# A nanobody against a Geomicrobium acetyltransferase

The target was a GNAT family acetyltransferase from Geomicrobium sp. JCM 19055.

Target sequence: MDANDQLIGFIYGYTSKPGQADHEQFKTTLNKDLYDQWLHHCFVITGIVIHPTIRRKKIVRYLIEHITNVVRHKTAILTLELSNKKDRNLYKQLGWDLICDHHYPSSIIKPFVIMGKQLQSTPQLTSQA

Starting nanobody, numbered sequentially along the chain: QVQLQESGGGLVQPGGSLRLSCAASGRALSLYNASWFRQAPGKEREFVAVAAARGGRTFYADSVQGRFTVSRDDAKNTVYLQMNSLKPEDTAVYYCAIEPPLLYDDDDRYWGQGTQVTVSA

Modelled complex:
């Protein structure tokens, strides 16, 4: 939620843990160094739902920045289609790094990118917004 | 290559019900947010409902909350809109749309051709 409009959208995700189907797919895609760097204490952002009559780019930025500031994970990752160069660049402008460009989620024949962000280490005090 | 086909529209009396279907091809619906929009004559297209990819969350416009229910059957690659307690102001062409769940810009949203719903006495 933002301060301007009630219930204009939400963002959702989960803690990545060994044994989850998606975690094992990430482990298969990434080499050992990247897996160790990104998937040990990782929050996976799964999706965003936004009311379409509202300025989407500003809402996406707000929701992404909000969740990365409140979760306590060391890293966050998300995936999107490799072919979507515009959105990849927009996430890059938000500080997300390209980790991999050859991820193939279950039942999908088109490649996805995995993008990640190293989250601020917060010593159990507060996340700065 | 992405095709969305709506069906189930028609003429109905006030207080009646209709169920719309949207069959997707060319993409696995399970990876997309699936949504319904509508456009009445002379008005802008407006959001009605969305069934989020993964997680099962739904979201509705205030004007339809409590009367409409969106659902999805990913095995059939189909999304549905159950419309109850229909009112004349619900008269519109209803469009199905899908988009990637982390869509930043609107460019990758795909639209169906629409199905007419008419609510009149």

All structures and binding effects described here came from prediction, and none from laboratory measurement.

## CDR3 and CDR1 at the target's strands and helices

The first round made R109K in CDR3 of the starting design, the initial incumbent. The variant was predicted to be neither a stronger nor a weaker binder. Arginine sat near the target's R56, and lysine kept the same like-charge pairing, so any repulsion probably remained. The incumbent stayed.

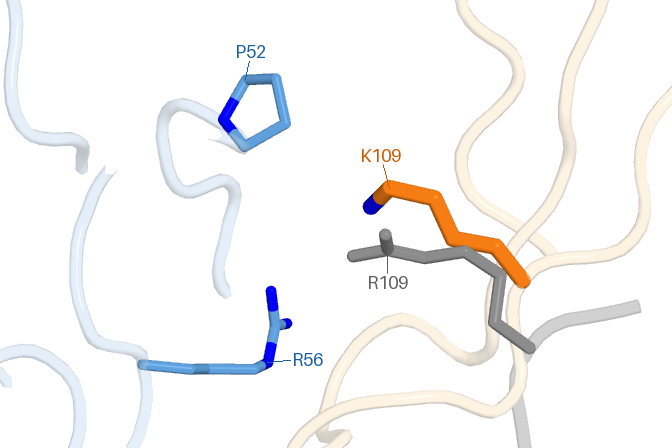
R109K beside the target's P52 and R56, with the old side chain gray, the new one orange and target residues blue. In every panel, a dashed line is a polar contact in that particular model; the description keeps to bonds found in a majority of the models.

Next came N33W in CDR1, whose predicted binding seemed far weaker than the incumbent's. Asparagine had hydrogen-bonded to the backbone of the target's I48, in a strand. Tryptophan yielded no reliable complex, perhaps because its large ring could not fit where a small amide had reached the backbone.

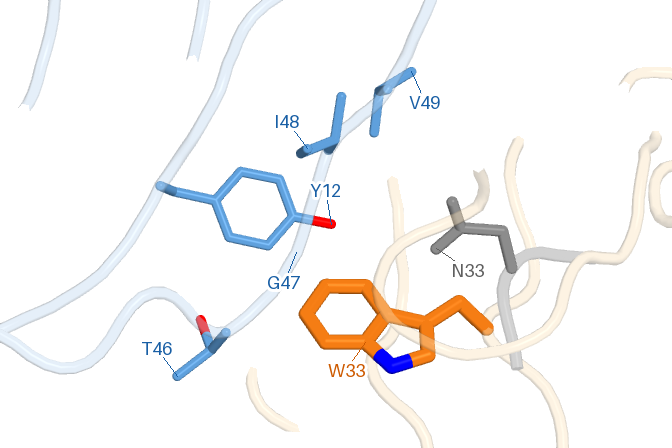
N33W with the target's Y12 and T46 to V49.

P101S, in CDR3, was expected to gain affinity and became the incumbent. Proline had made a backbone-to-backbone hydrogen bond with the target's I48. Serine kept it and added a bond to the backbone of the target's T46, which suggested that a small polar group suited this strand. Elsewhere, the binder's R27 gained a salt bridge to the target's E81, and its A52 settled against the target's F10.

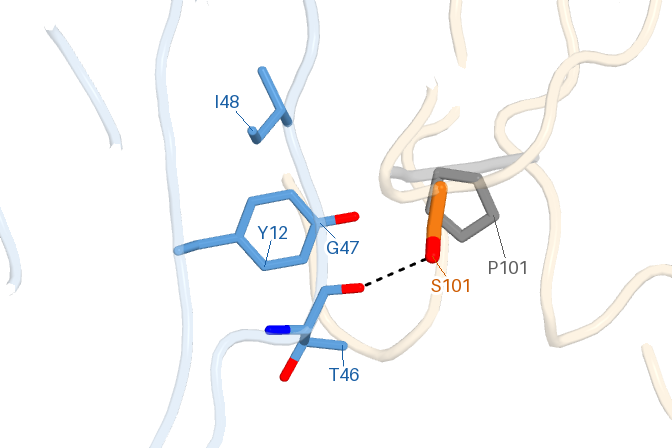
P101S with the target's Y12, T46, G47 and I48.

The modeled complex suggested that D105R, also in CDR3, loosened binding greatly. Aspartate had formed salt bridges with the target's helical K57 and K86, plus a backbone hydrogen bond to its D87. Arginine could not be placed with confidence. Putting a positive charge between lysines plausibly turned attraction into repulsion.

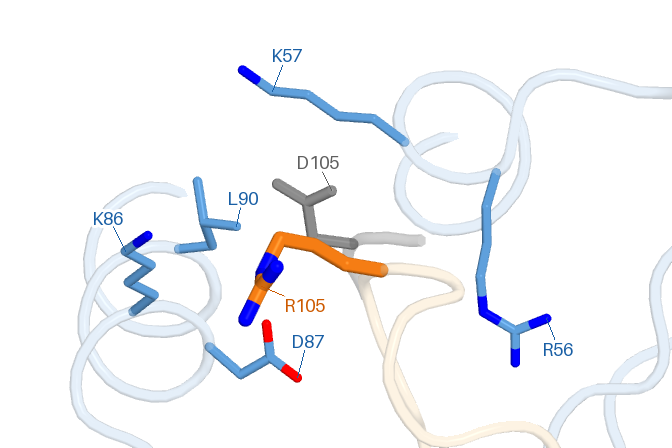
D105R among the target's K57, K86 and D87.

At the neighboring position, Y104H was predicted to weaken the interface. Tyrosine had nestled among the target's K57, V60, D87, L90, Y91 and L94, a largely hydrophobic pocket between helices. No dependable pose emerged for histidine, whose smaller, more polar ring probably filled that space poorly.

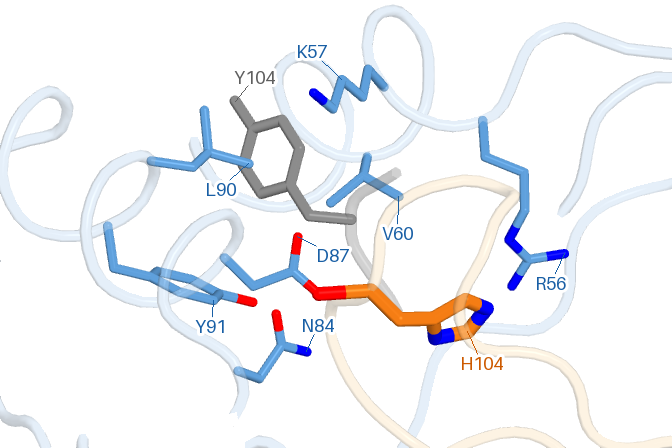
Y104H with the target's K57, V60, L90 and Y91.

The sequence containing N33D bound far more loosely in the prediction. The CDR1 asparagine's hydrogen bond to the target's I48 backbone gave way to an unreliable pose. Aspartate is nearly the same size, so bulk could not explain this loss. It is charged, however, and lacks the amide NH₂ that can donate to a backbone carbonyl.

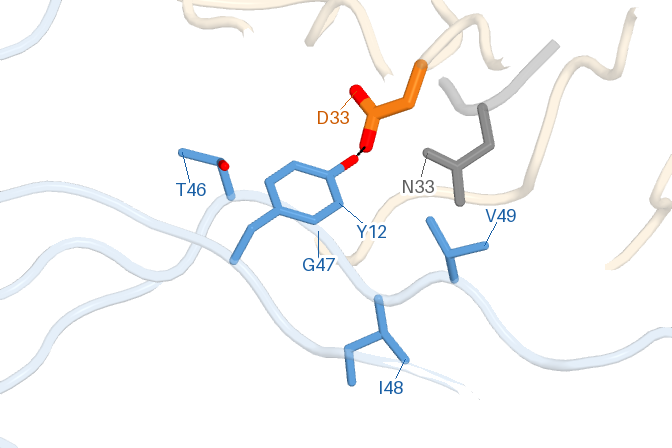
N33D with the target's Y12 and T46 to V49.

## CDR2 at the aromatic patch, CDR3 at the helices

The A53T and R57I variant was built in CDR2 of the incumbent, which still carried only P101S. It was computed to be the weaker binder. Threonine hydrogen-bonded to the target's Y12, as alanine's backbone had, and isoleucine rested against the target's F10, which arginine had only grazed. The binder's A52 lost its own contact with that phenylalanine. These changes did not clearly explain the decline, and neither mutation could be blamed alone.

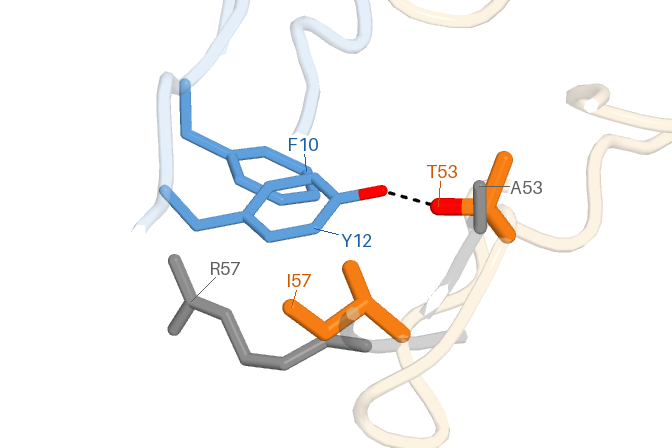
A53T and R57I beside the target's F10 and Y12.

Predicted binding strength for A52Y, in the same loop, was far lower than the incumbent's. Alanine had tucked against the target's F10 and Y12, whereas tyrosine gave no trustworthy complex. The neighboring rings apparently left room for a methyl group but not for another ring.

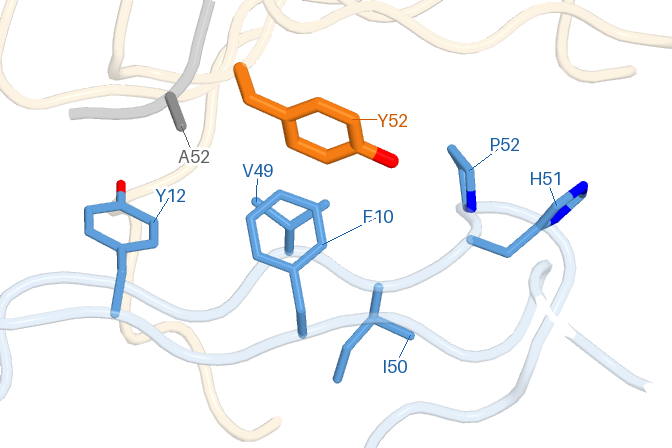
A52Y with the target's F10, Y12 and V49.

D106Y, in CDR3, was expected to lose affinity. Aspartate had lain against the target's R56, a complementary charge, while tyrosine hardly reached it. The pose moved, separating the binder's Y32, F47 and A52 from the target's E81, P52 and F10, respectively. The cost may therefore have been spread across the interface.

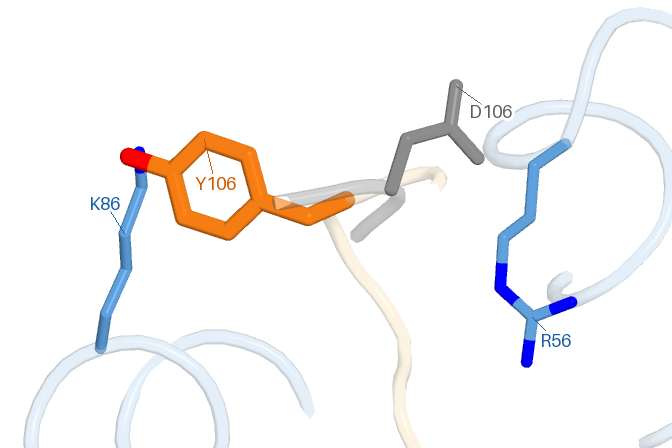
D106Y near the target's R56 and K86.

Modeling suggested that Y104E, in CDR3, loosened binding. Glutamate gave up tyrosine's packing in the helical pocket and made only a backbone hydrogen bond to the target's R56. The binder shifted, and its S101 lost the bond to the target's T46. Together with histidine, this implied that the pocket preferred a large, mostly nonpolar side chain.

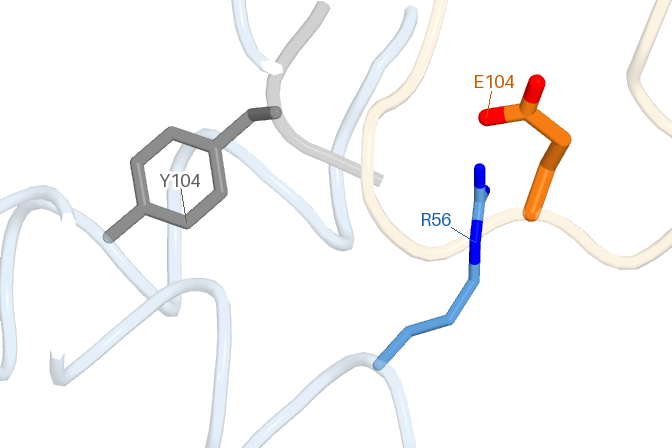
Y104E near the target's R56, with the old binder overlaid on the new pose.

F59K in CDR2, together with D106Q in CDR3, weakened the predicted interface. Phenylalanine had touched the target's L7 and F10, but lysine kept only F10. Glutamine made scant contact with the target's R56, where aspartate had packed. Despite gains elsewhere, the binder's R27 and Y32 both lost their bonds to the target's E81, and its D105 lost the salt bridge to the target's K57. The two mutations' effects could not be separated.

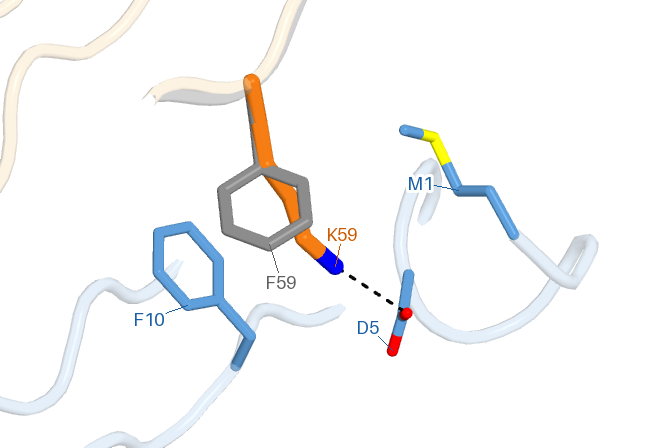
F59K near the target's M1, D5 and F10, with the old binder overlaid on the new pose.

## CDR1 at the hydrophobic patch and the strand

The sequence containing A28F and L31Y, both in CDR1, was predicted to bind more tightly and became the incumbent. Phenylalanine kept alanine's contact with the target's I108. Leucine had touched the target's F112, and tyrosine extended that contact across P105 and I108. The binder's Y32 also came to rest on the target's E81, although some CDR2 contact with the target's F10 was lost. Broader coverage of a hydrophobic surface was a likely reason for the gain, with the credit belonging to the pair.

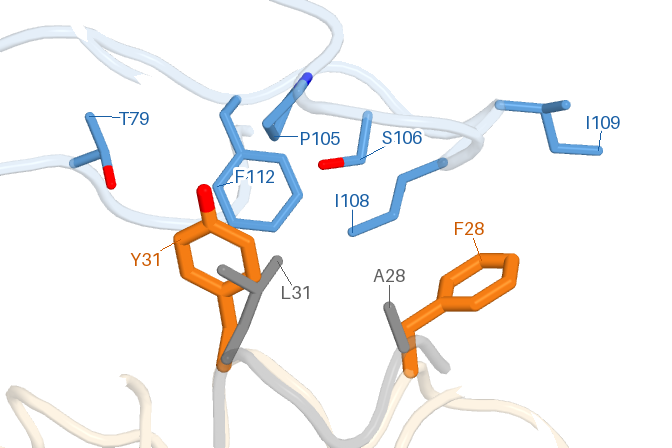
A28F and L31Y with the target's P105, I108 and F112.

The Y31D variant was built from this new incumbent and was modeled as a far weaker binder. Where tyrosine had covered the patch, aspartate only brushed the target's F112, and the binder's F28 lost the target's I108 as well. A short, charged side chain seemed a poor match for this nonpolar surface.

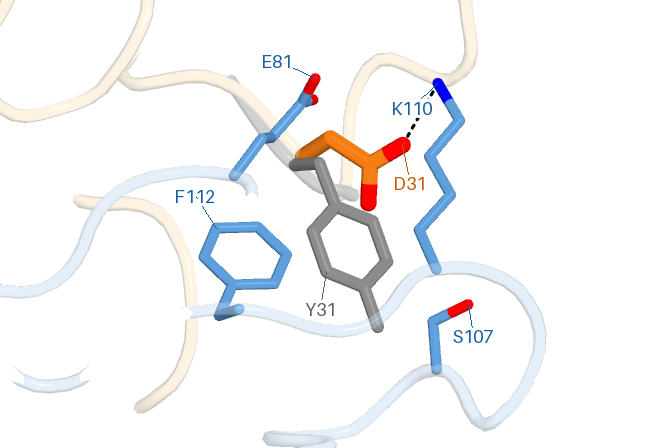
Y31D near the target's E81, K110 and F112, with the old binder overlaid on the new pose.

Computed binding for N33M fell far below the incumbent's. Methionine packed against the target's I48 and V49 but gave up asparagine's hydrogen bond to the strand. Bulky, acidic and flexible nonpolar replacements had now all fared badly, which pointed to a need for the small, neutral amide.

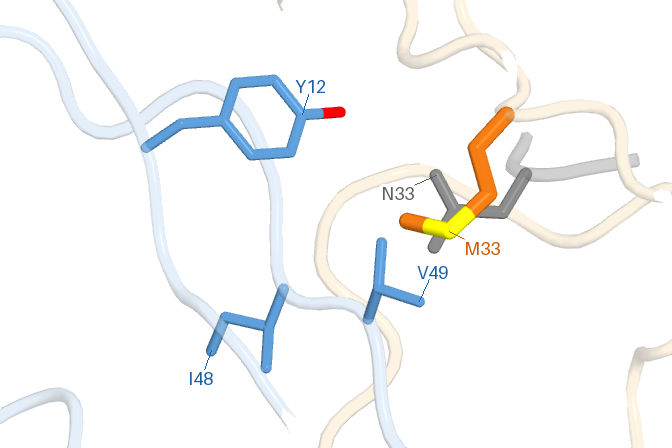
N33M with the target's Y12, I48 and V49.

Y31S was expected to lose much affinity. Like aspartate, serine left the target's P105 and I108 uncovered and scarcely met F112. Because serine is neutral, the shared problem was probably the missing hydrophobic bulk more than charge. Y31 stayed, though neither variant showed how much of the earlier gain over leucine it had supplied.

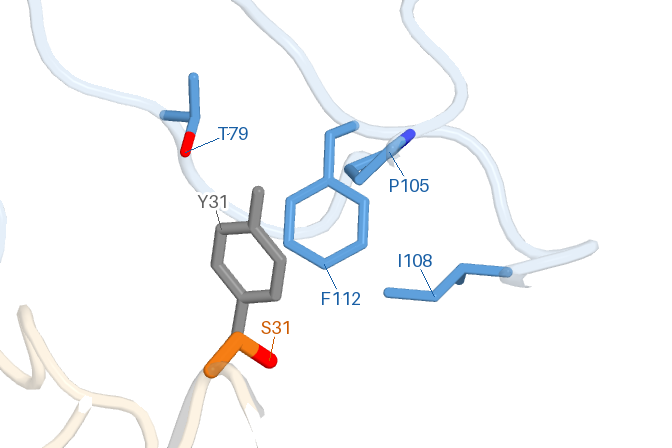
Y31S with the target's P105, I108 and F112.

## CDR3 near the target's D87

The modeled complex suggested that D108K, in CDR3, tightened binding, and it became the incumbent. Aspartate had sat close to the target's D87, pairing negative charges. Lysine removed that pairing and lay against the target's N84 without forming a salt bridge, so relief of repulsion was a plausible cause. The binder's A52 and F59 also regained the target's F10, while its D105 lost the salt bridge to the target's K57.

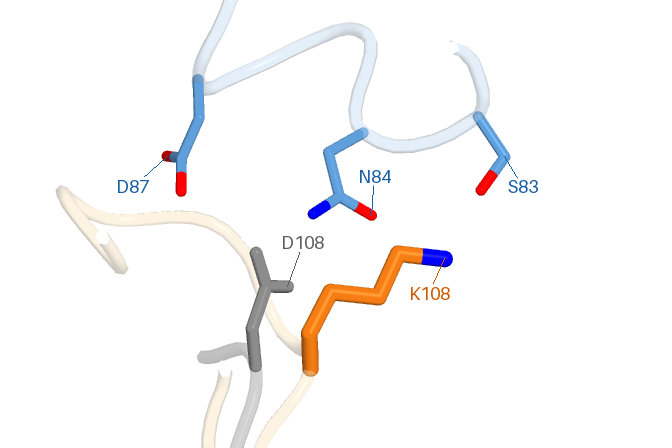
D108K with the target's S83, N84 and D87.

## The whole interface

The best design carried A28F, L31Y, P101S and D108K. It was predicted to bind far better than the start, with a confidently modeled interface.

Final sequence: QVQLQESGGGLVQPGGSLRLSCAASGRFLSYYNASWFRQAPGKEREFVAVAAARGGRTFYADSVQGRFTVSRDDAKNTVYLQMNSLKPEDTAVYYCAIEPSLLYDDDKRYWGQGTQVTVSA

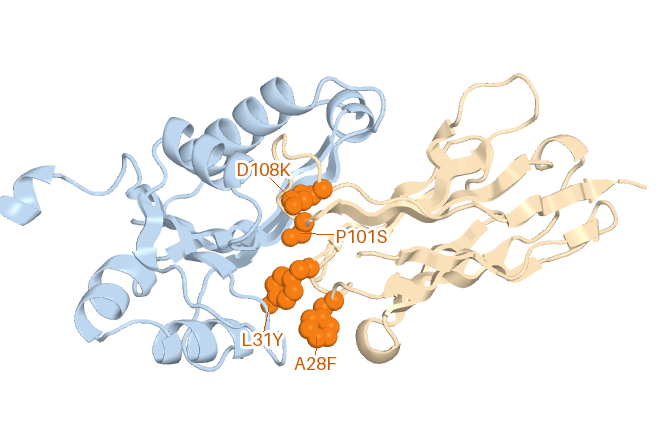
The final complex, with the target pale blue, the binder pale orange and the side chains changed from the start as orange spheres.

The predictions favored small, neutral hydrogen-bonding residues along the target's T46 to I48 strand: asparagine at binder position 33 and serine at 101. They favored large aromatics on the nonpolar surfaces, with the binder's Y104 in the helical pocket and its Y31, accompanied by F28, over the target's P105, I108 and F112. Beside the target's F10 and Y12, binder position 52 did better with alanine than with a ring.

Charge preferences were local. The models favored aspartate at binder position 105, near the target's K57 and K86, retained it at 106, and preferred lysine at 108, near the target's D87. They argued against trading away the amide at binder position 33, putting smaller polar residues at 31 or 104, crowding 52, or making 105 positive.